Designing a minibinder against a methyltransferase DNA binding domain

The target is the DNA binding domain of a 6-O-methylguanine DNA methyltransferase from Gammaproteobacteria.

Target sequence: MVAVELKQMIWQIVALIPEGKVATYGQVAKLCGYPGYARYVGQTLKQLPKDTLLPWHRVINAKGKIAFPVNTQAFQSQAMRLHDEGVKVIAGSISLKQYAWDGIVSEP

Starting binder: QVVEVTEEGAQRMLRNYLVVARKNKRLLAKEGVDFDAFVRAVEAGEEYEPPSPRVARMLIIPKEIRKLKLKLKAQ

Structure prediction before any mutation:
């Protein structure tokens, strides 16, 4: 067994979300093996540098909404990044039926 | 918070971290990153020095990959 930080597991799961798809904070937590840690996932992603290559913009809340307040630069940045990938964002909402990642990860 | 994974799981995490870099190869090249040299350094467990502070922020996952790889090499 190897000891790793939970934030590293979160980062590697987020890295696998395909372009044009989204995942919820709860889905990311569940895939890390820690269902119920959705708040911790959100806190972890907020600590990332804004110009990171990690696709944090693909993670949204369980209601299908961008979690940042609409009047913030973070909201606008996330919405723009999703639009650039062909994900339709309407008033901060994204259709989970249409855009949710199924969580399937291919093994080499 | 620290969690335990299998050695196979840790190797999978390393490969998953490299997915982001691979998907952004062209952007990284514009910022002065030789992608093949970067991948070779990570896979060998070697230090990789980002060519700029911007690249250091973009590649935060690779810095964490080095930490993970060093833990796997500790015996």
């Amino acid at each position: 067994m190897v000891a790793v930080e939970l934030k590293q597991m979160i980062w590697q799961i987020v890295a696998l979300i395909p372009e044009g798809k989204v995942a919820t904070y709860g889905q990311v937590a569940k895939l890390c093996g820690y269902p119920g840690y959705a708040r911790y996932v959100g806190q972890t992603l907020k600590q990332l540098p804004k110009d990171t290559l990690l696709p944090w913009h693909r993670v949204i809340n369980a209601k299908g909404k961008i979690a940042f307040p609409v009047n913030t630069q973070a909201f606008q940045s996330q919405a723009m990044r999703l639009h650039d990938e062909g994900v339709k964002v309407i008033a901060g909402s994204i259709s989970l039926k249409q855009y949710a990642w199924d969580g399937i990860v291919s093994e080499p | 918070q620290v969690v335990e994974v299998t050695e196979e799981g840790a190797q999978r995490m390393l490969r998953n971290y490299l997915v982001v870099a691979r998907k952004n190869k062209r952007l990284l090249a514009k910022e002065g990153v030789d992608f093949d040299a970067f991948v070779r350094a990570v896979e060998a467990g070697e230090e990789y020095e980002p060519p700029s502070p911007r690249v250091a922020r973009m590649l935060i996952i690779p810095k964490e990959i080095r930490k993970l790889k060093l833990k796997l090499k500790a015996q």

All structures and binding changes here are computed predictions, not laboratory measurements.

Problem: What does T6S + V20E + I61K do to the starting binder?

Solution: Computed binding falls sharply, and no reliable pose remains. Binder V20, in the first helix, lay against target A15, L53 and L54, while T6 and I61 made little or no contact. A charge on that nonpolar patch is the likeliest cause, though it is not tested alone.

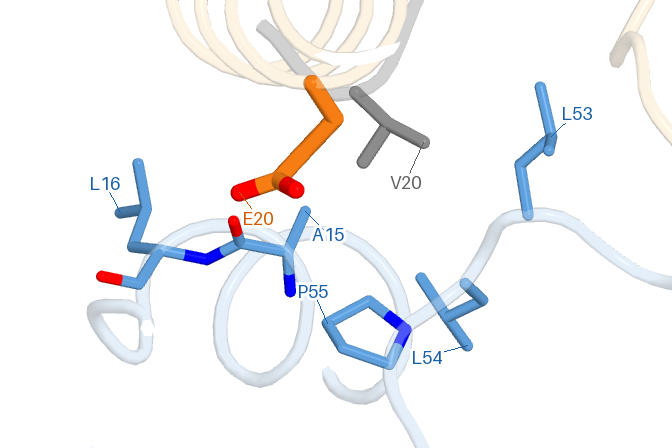
V20E near target A15, L53 and L54, with the old side chain gray, the new one orange and the target blue. Only one of the repeated predictions is pictured each time, with dashes for its possible hydrogen bonds; the text goes by what most predictions agree on, which may be fewer bonds.

Problem: How does V5H change the starting binder?

Solution: It is predicted to be very harmful, leaving the pose uncertain. Binder V5, in the opening strand, paired its backbone with target V2 and touched target V2, V4 and M9. A larger, polar ring probably fits this greasy spot poorly.

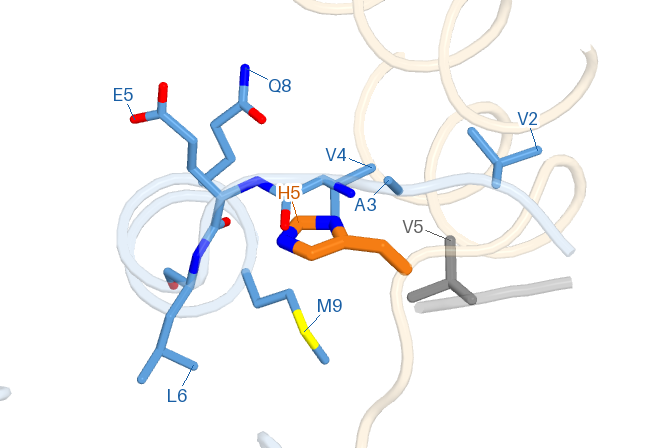
V5H near target V2, V4 and M9.

Problem: What follows from M13G in the first helix?

Solution: The variant is a far poorer predicted binder, with no dependable pose. Binder M13 covered target V4, Q8, M9 and Q12. Glycine removes that packing and may also loosen the helix.

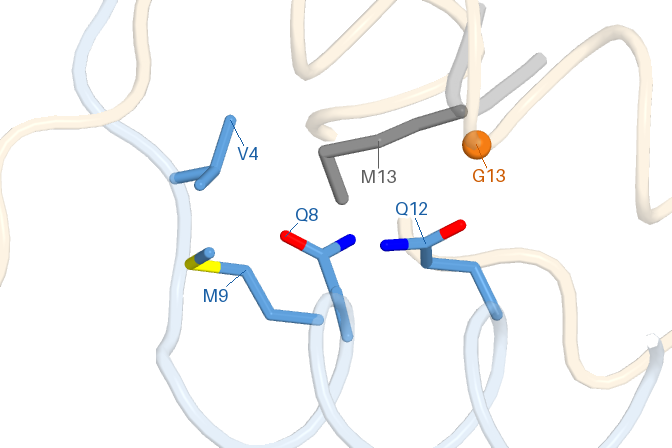
M13G near target V4, Q8, M9 and Q12.

Problem: What about G9L in the same helix?

Solution: Computed binding goes up. Binder G9 had no lasting contact, whereas leucine reaches target M9, probably burying more nonpolar surface. This design becomes the running best.

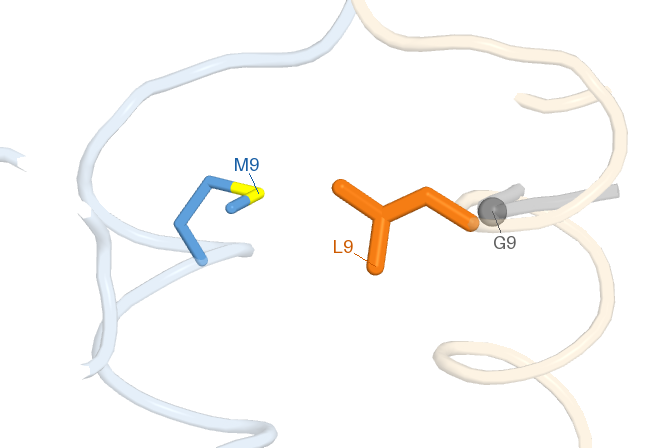
G9L beside target M9.

Problem: How does the running best respond to L27F + L28F + L68M?

Solution: Computed binding drops steeply and the pose becomes unreliable. Binder L27 grazed target L53, binder L28 rested on it, and binder L68 met target V2. All stay hydrophobic, so shape may be the difficulty. The leucines are retained.

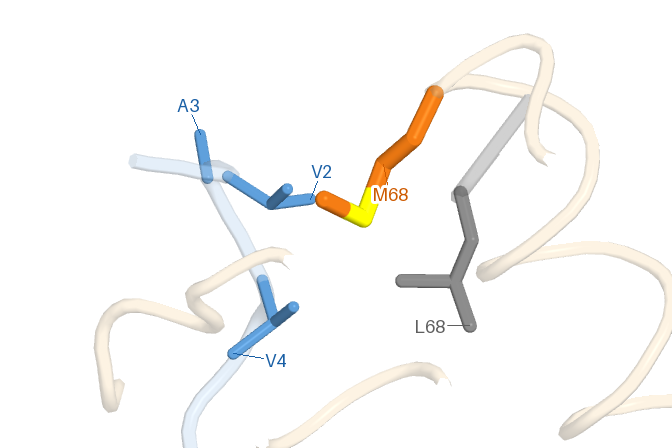
L68M near target V2, A3 and V4.

Problem: What does P53E + M58I + K67L do in the third helix?

Solution: It is predicted to be harmful and is set aside. Binder positions 53 and 67 make no stable contact before or after. Binder I58 still touches target L53 but lacks the backbone hydrogen bond that M58 made to it. The pose also moves, so that bond may be only part of the explanation.

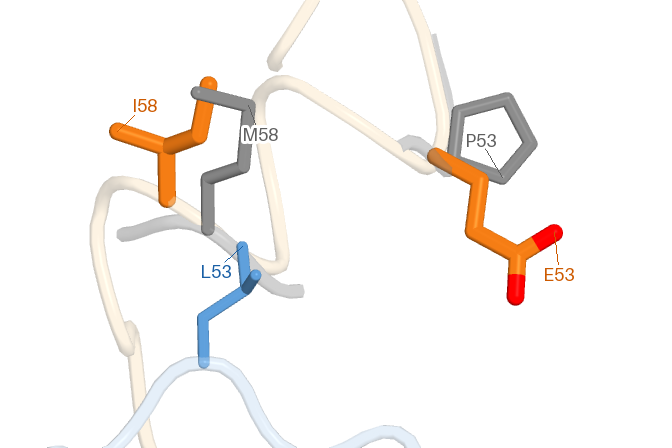
M58I and P53E near target L53.

Problem: What is the effect of V3E + E4A + M58L?

Solution: This is a much poorer predicted binder, without a trustworthy pose. Binder V3 paired with and leaned on target V4, binder E4 touched target M1, and binder M58 held target L53. Glutamate favors strands less than valine does and may upset the pairing, but any of the substitutions could contribute.

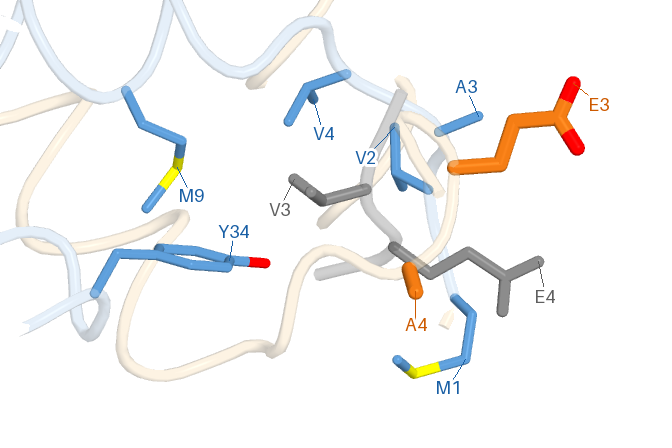
V3E and E4A near target M1, V4 and Y34.

Problem: How does E31Y fare in the first helix?

Solution: Computed binding goes far down. Neither side chain holds a contact with the target, and binder I60 loses target L54. The contacts do not account for so large a fall.

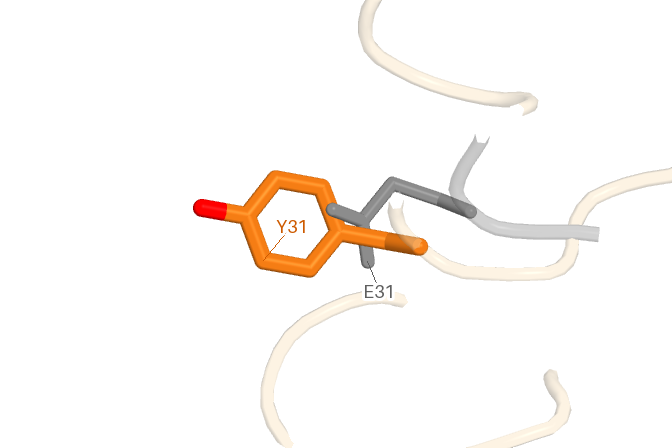
E31Y, with no target residue close enough to draw.

Problem: What happens with L9K + M13V + L28A?

Solution: The step is predicted to be very harmful, and no pose is credible. Binder L9 and M13 both covered target M9, and binder L28 touched target L53. Adding a charge and shortening the other side chains plausibly weakens both patches.

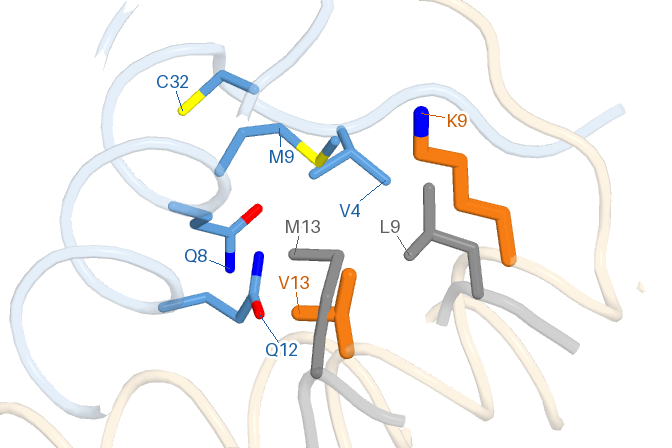
M13V and L9K near target Q8, M9 and Q12.

Problem: What does T6S + N16L + E31Y do?

Solution: Computed binding rises sharply, giving a new running best. At binder position 16, leucine gives up a hydrogen bond to target Q12, still touches target Q12 and L16, and adds target V105 and E107. Binder Y31 now reaches target L53, while binder S6, like the threonine, only brushes target M1. Wider nonpolar coverage may explain the gain. E31Y was harmful alone, so its effect seems to depend on its companions.

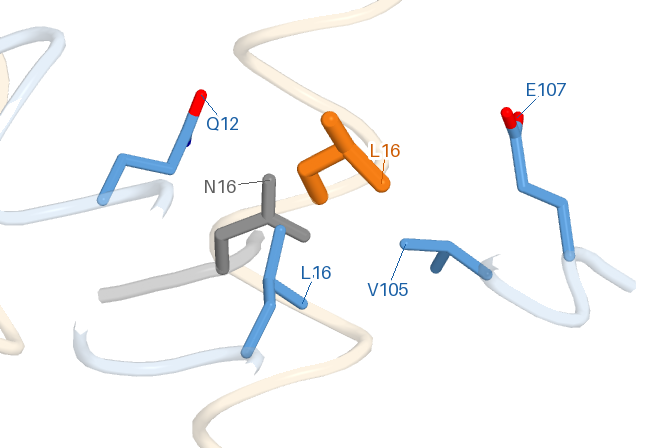
N16L near target Q12, L16, V105 and E107.

Problem: How does V19I + R57K + E64R compare with the running best?

Solution: It is a far poorer predicted binder, with an unresolved pose. Binder V19 touched target L16, binder R57 lay along target W11, L48 and P49, and binder E64 met target V2. The charge reversal is the most drastic change, but its share is unknown.

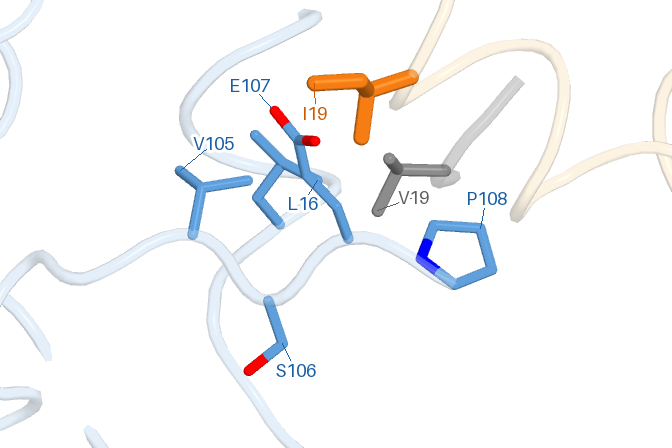
V19I near target L16, V105 and P108.

Problem: What comes of L16Y + L18K + R22K in the first helix?

Solution: The step is predicted to be helpful and becomes the running best. The pose shifts, and binder Y16 sits on target I13, L16 and V105, a nonpolar surface that should suit a ring. Binder K22 gains a salt bridge to target E107 and touches target P108, as binder R12 and R15 lose their bridges to that glutamate. Binder position 18 stays out of contact. No substitution can be credited individually.

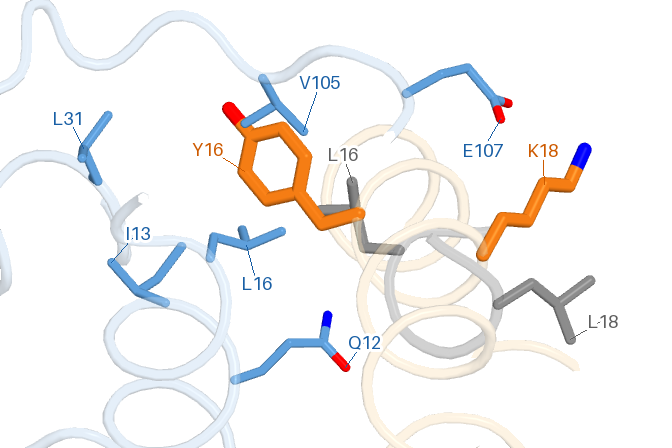
L16Y and L18K, with target I13, L16, V105 and E107.

Problem: What does K22G + K23L + K71A change?

Solution: Computed binding falls a long way. Binder position 22 loses its bridge to target E107, and binder positions 23 and 71 lose hydrogen bonds to the backbones of target L16 and A3. The lysines' reach and charged tips probably matter, and the replacements have neither.

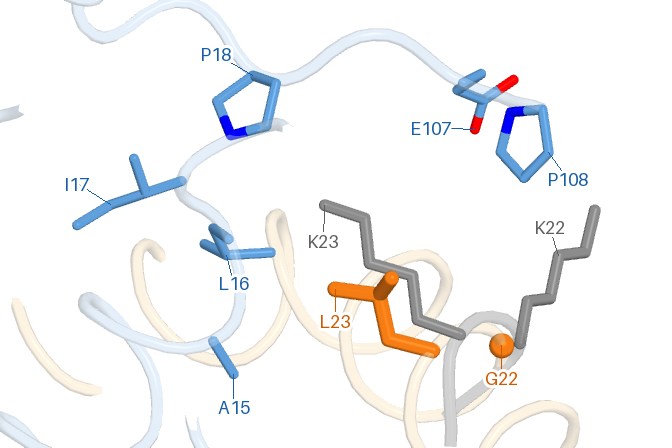
K23L and K22G near target L16, E107 and P108.

Problem: How does V20T + K22R + I65V fare?

Solution: It is predicted to be very harmful. Binder T20 keeps target A15 but loses target L16, binder R22 forms no bridge to target E107, and binder V65 leaves target W11 and Q12. Even conservative substitutions can apparently add up to a poor fit.

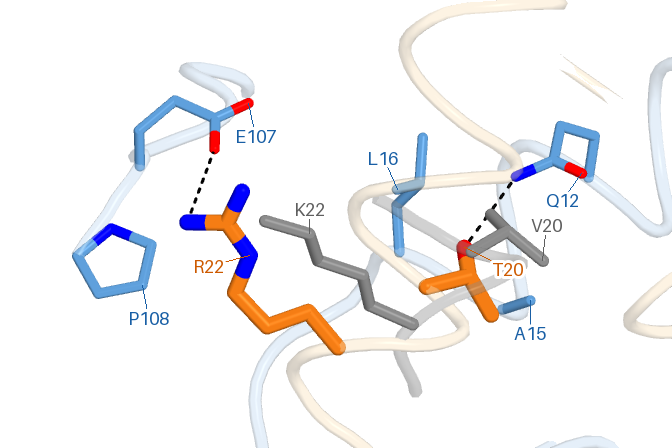
V20T and K22R near target A15, L16 and E107.

Problem: What is the result of V5A + L9V + E64Q?

Solution: Computed binding is much lower. Binder A5 keeps its strand pairing but loses target M9, and binder V9 barely reaches that methionine and loses target C32. Binder Q64 preserves the hydrogen bond to target Q8, which points toward the shortened side chains as the cause.

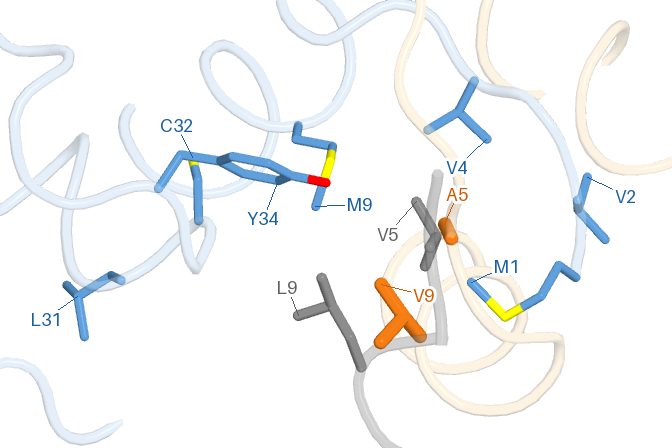
V5A and L9V near target V4, M9 and C32.

Problem: What does K23W do by itself?

Solution: It makes a far poorer predicted binder. Binder K23 hydrogen-bonded to the backbone of target L16 and touched target P108, while tryptophan only skims target L53 and P55. As with leucine earlier, the bond is gone, suggesting a need for a flexible donor.

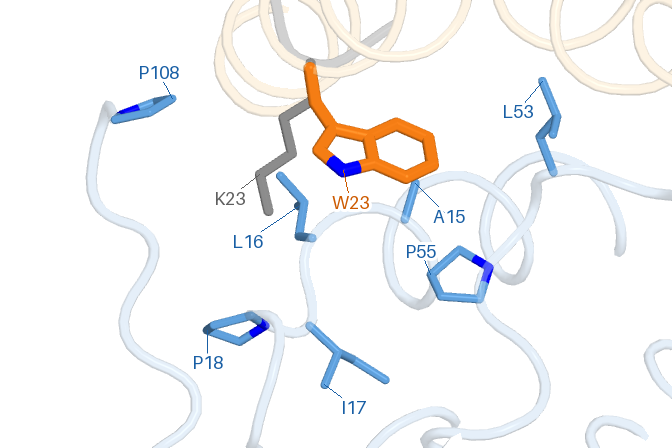
K23W near target L16, L53, P55 and P108.

Problem: What follows from L68A + K71Q + L72V in the third helix?

Solution: Computed binding drops heavily. Binder L68 had nestled among target V4, Q8, M9 and Q12, binder K71 held target V2, A3 and V4, and binder L72 made only glancing contact. None of the replacements stays on the target and the pose moves, suggesting that this helix end is an anchor.

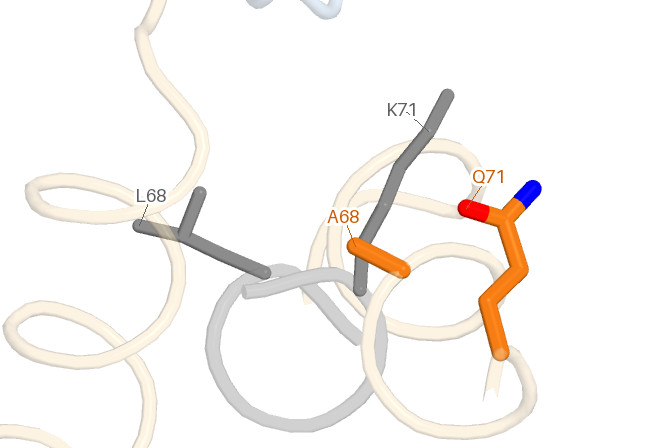
L68A and K71Q, with no target residue close enough to draw.

Problem: How does E4R + R26K + Q75M compare?

Solution: It is predicted to be harmless but no real gain, so the running best stands. Binder R4 still touches target M1 and bonds to target Y34 through a backbone hydrogen bond, which may explain why reversing the charge is tolerated. Binder position 26 loses a faint contact with target P108, and binder M75 adds target M1 to its contact with target V2.

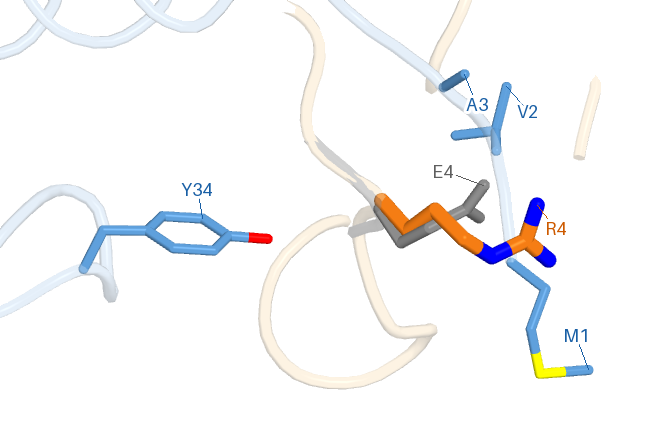
E4R near target M1 and Y34.

Problem: What does V19A + Y31V + Q75D do?

Solution: Computed binding plunges, leaving no reliable pose. Binder V19 touched target L16, V105 and P108, binder Y31 touched target L53, and binder Q75 touched target V2. Smaller side chains probably leave these nonpolar contacts unfilled.

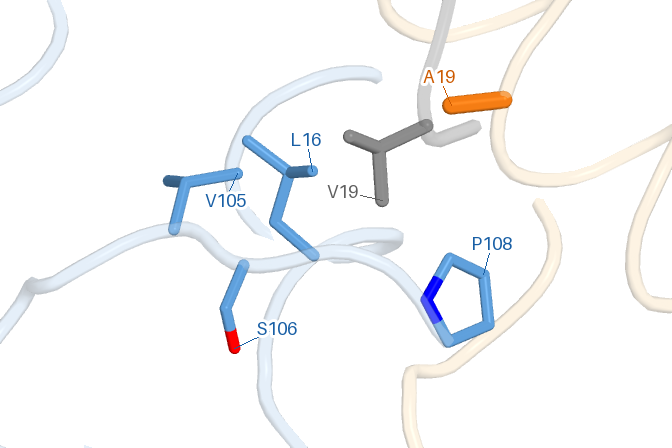
V19A near target L16, V105 and P108.

The best design comes from the L16Y + L18K + R22K step. It differs from the start by T6S + G9L + N16Y + L18K + R22K + E31Y and is a far better predicted binder, with a confidently modelled interface.

Final binder: QVVEVSEELAQRMLRYYKVVAKKNKRLLAKYGVDFDAFVRAVEAGEEYEPPSPRVARMLIIPKEIRKLKLKLKAQ

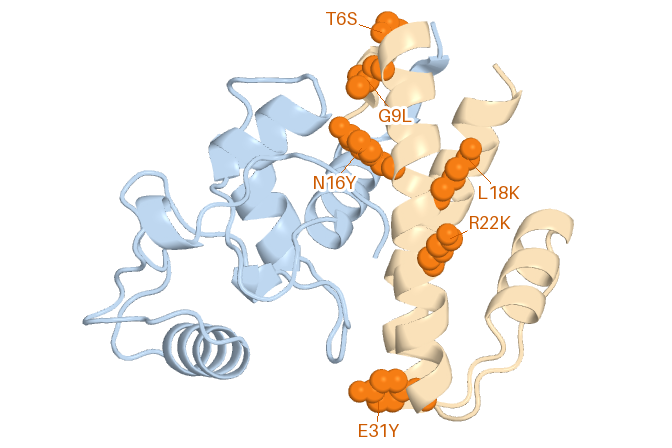
The final complex, with the target pale blue, the binder pale orange and the changed side chains as orange spheres.

The predictions favor a binder whose opening strand, with V3 and V5, pairs with the target's first residues. They favor substantial hydrophobic side chains around target M9, supplied by binder V5, L9, M13 and L68. Binder Y16, V19 and V20 cover the nonpolar surface around target A15, L16 and V105, while binder L27, Y31 and M58 meet target L53, and binder I61 and I65 meet target W11.

At the edges, they favor long polar side chains: binder K22 for target E107, R57 for target D51, and K23 and K71 for the target backbone. Binder positions 4, 26 and 75 tolerate some change. The predictions argue against shrinking the packing residues, putting charge into nonpolar patches, or replacing the bonding lysines with hydrophobic residues. Much of this rests on combined substitutions, and E31Y shows that the same one can fare differently in different company.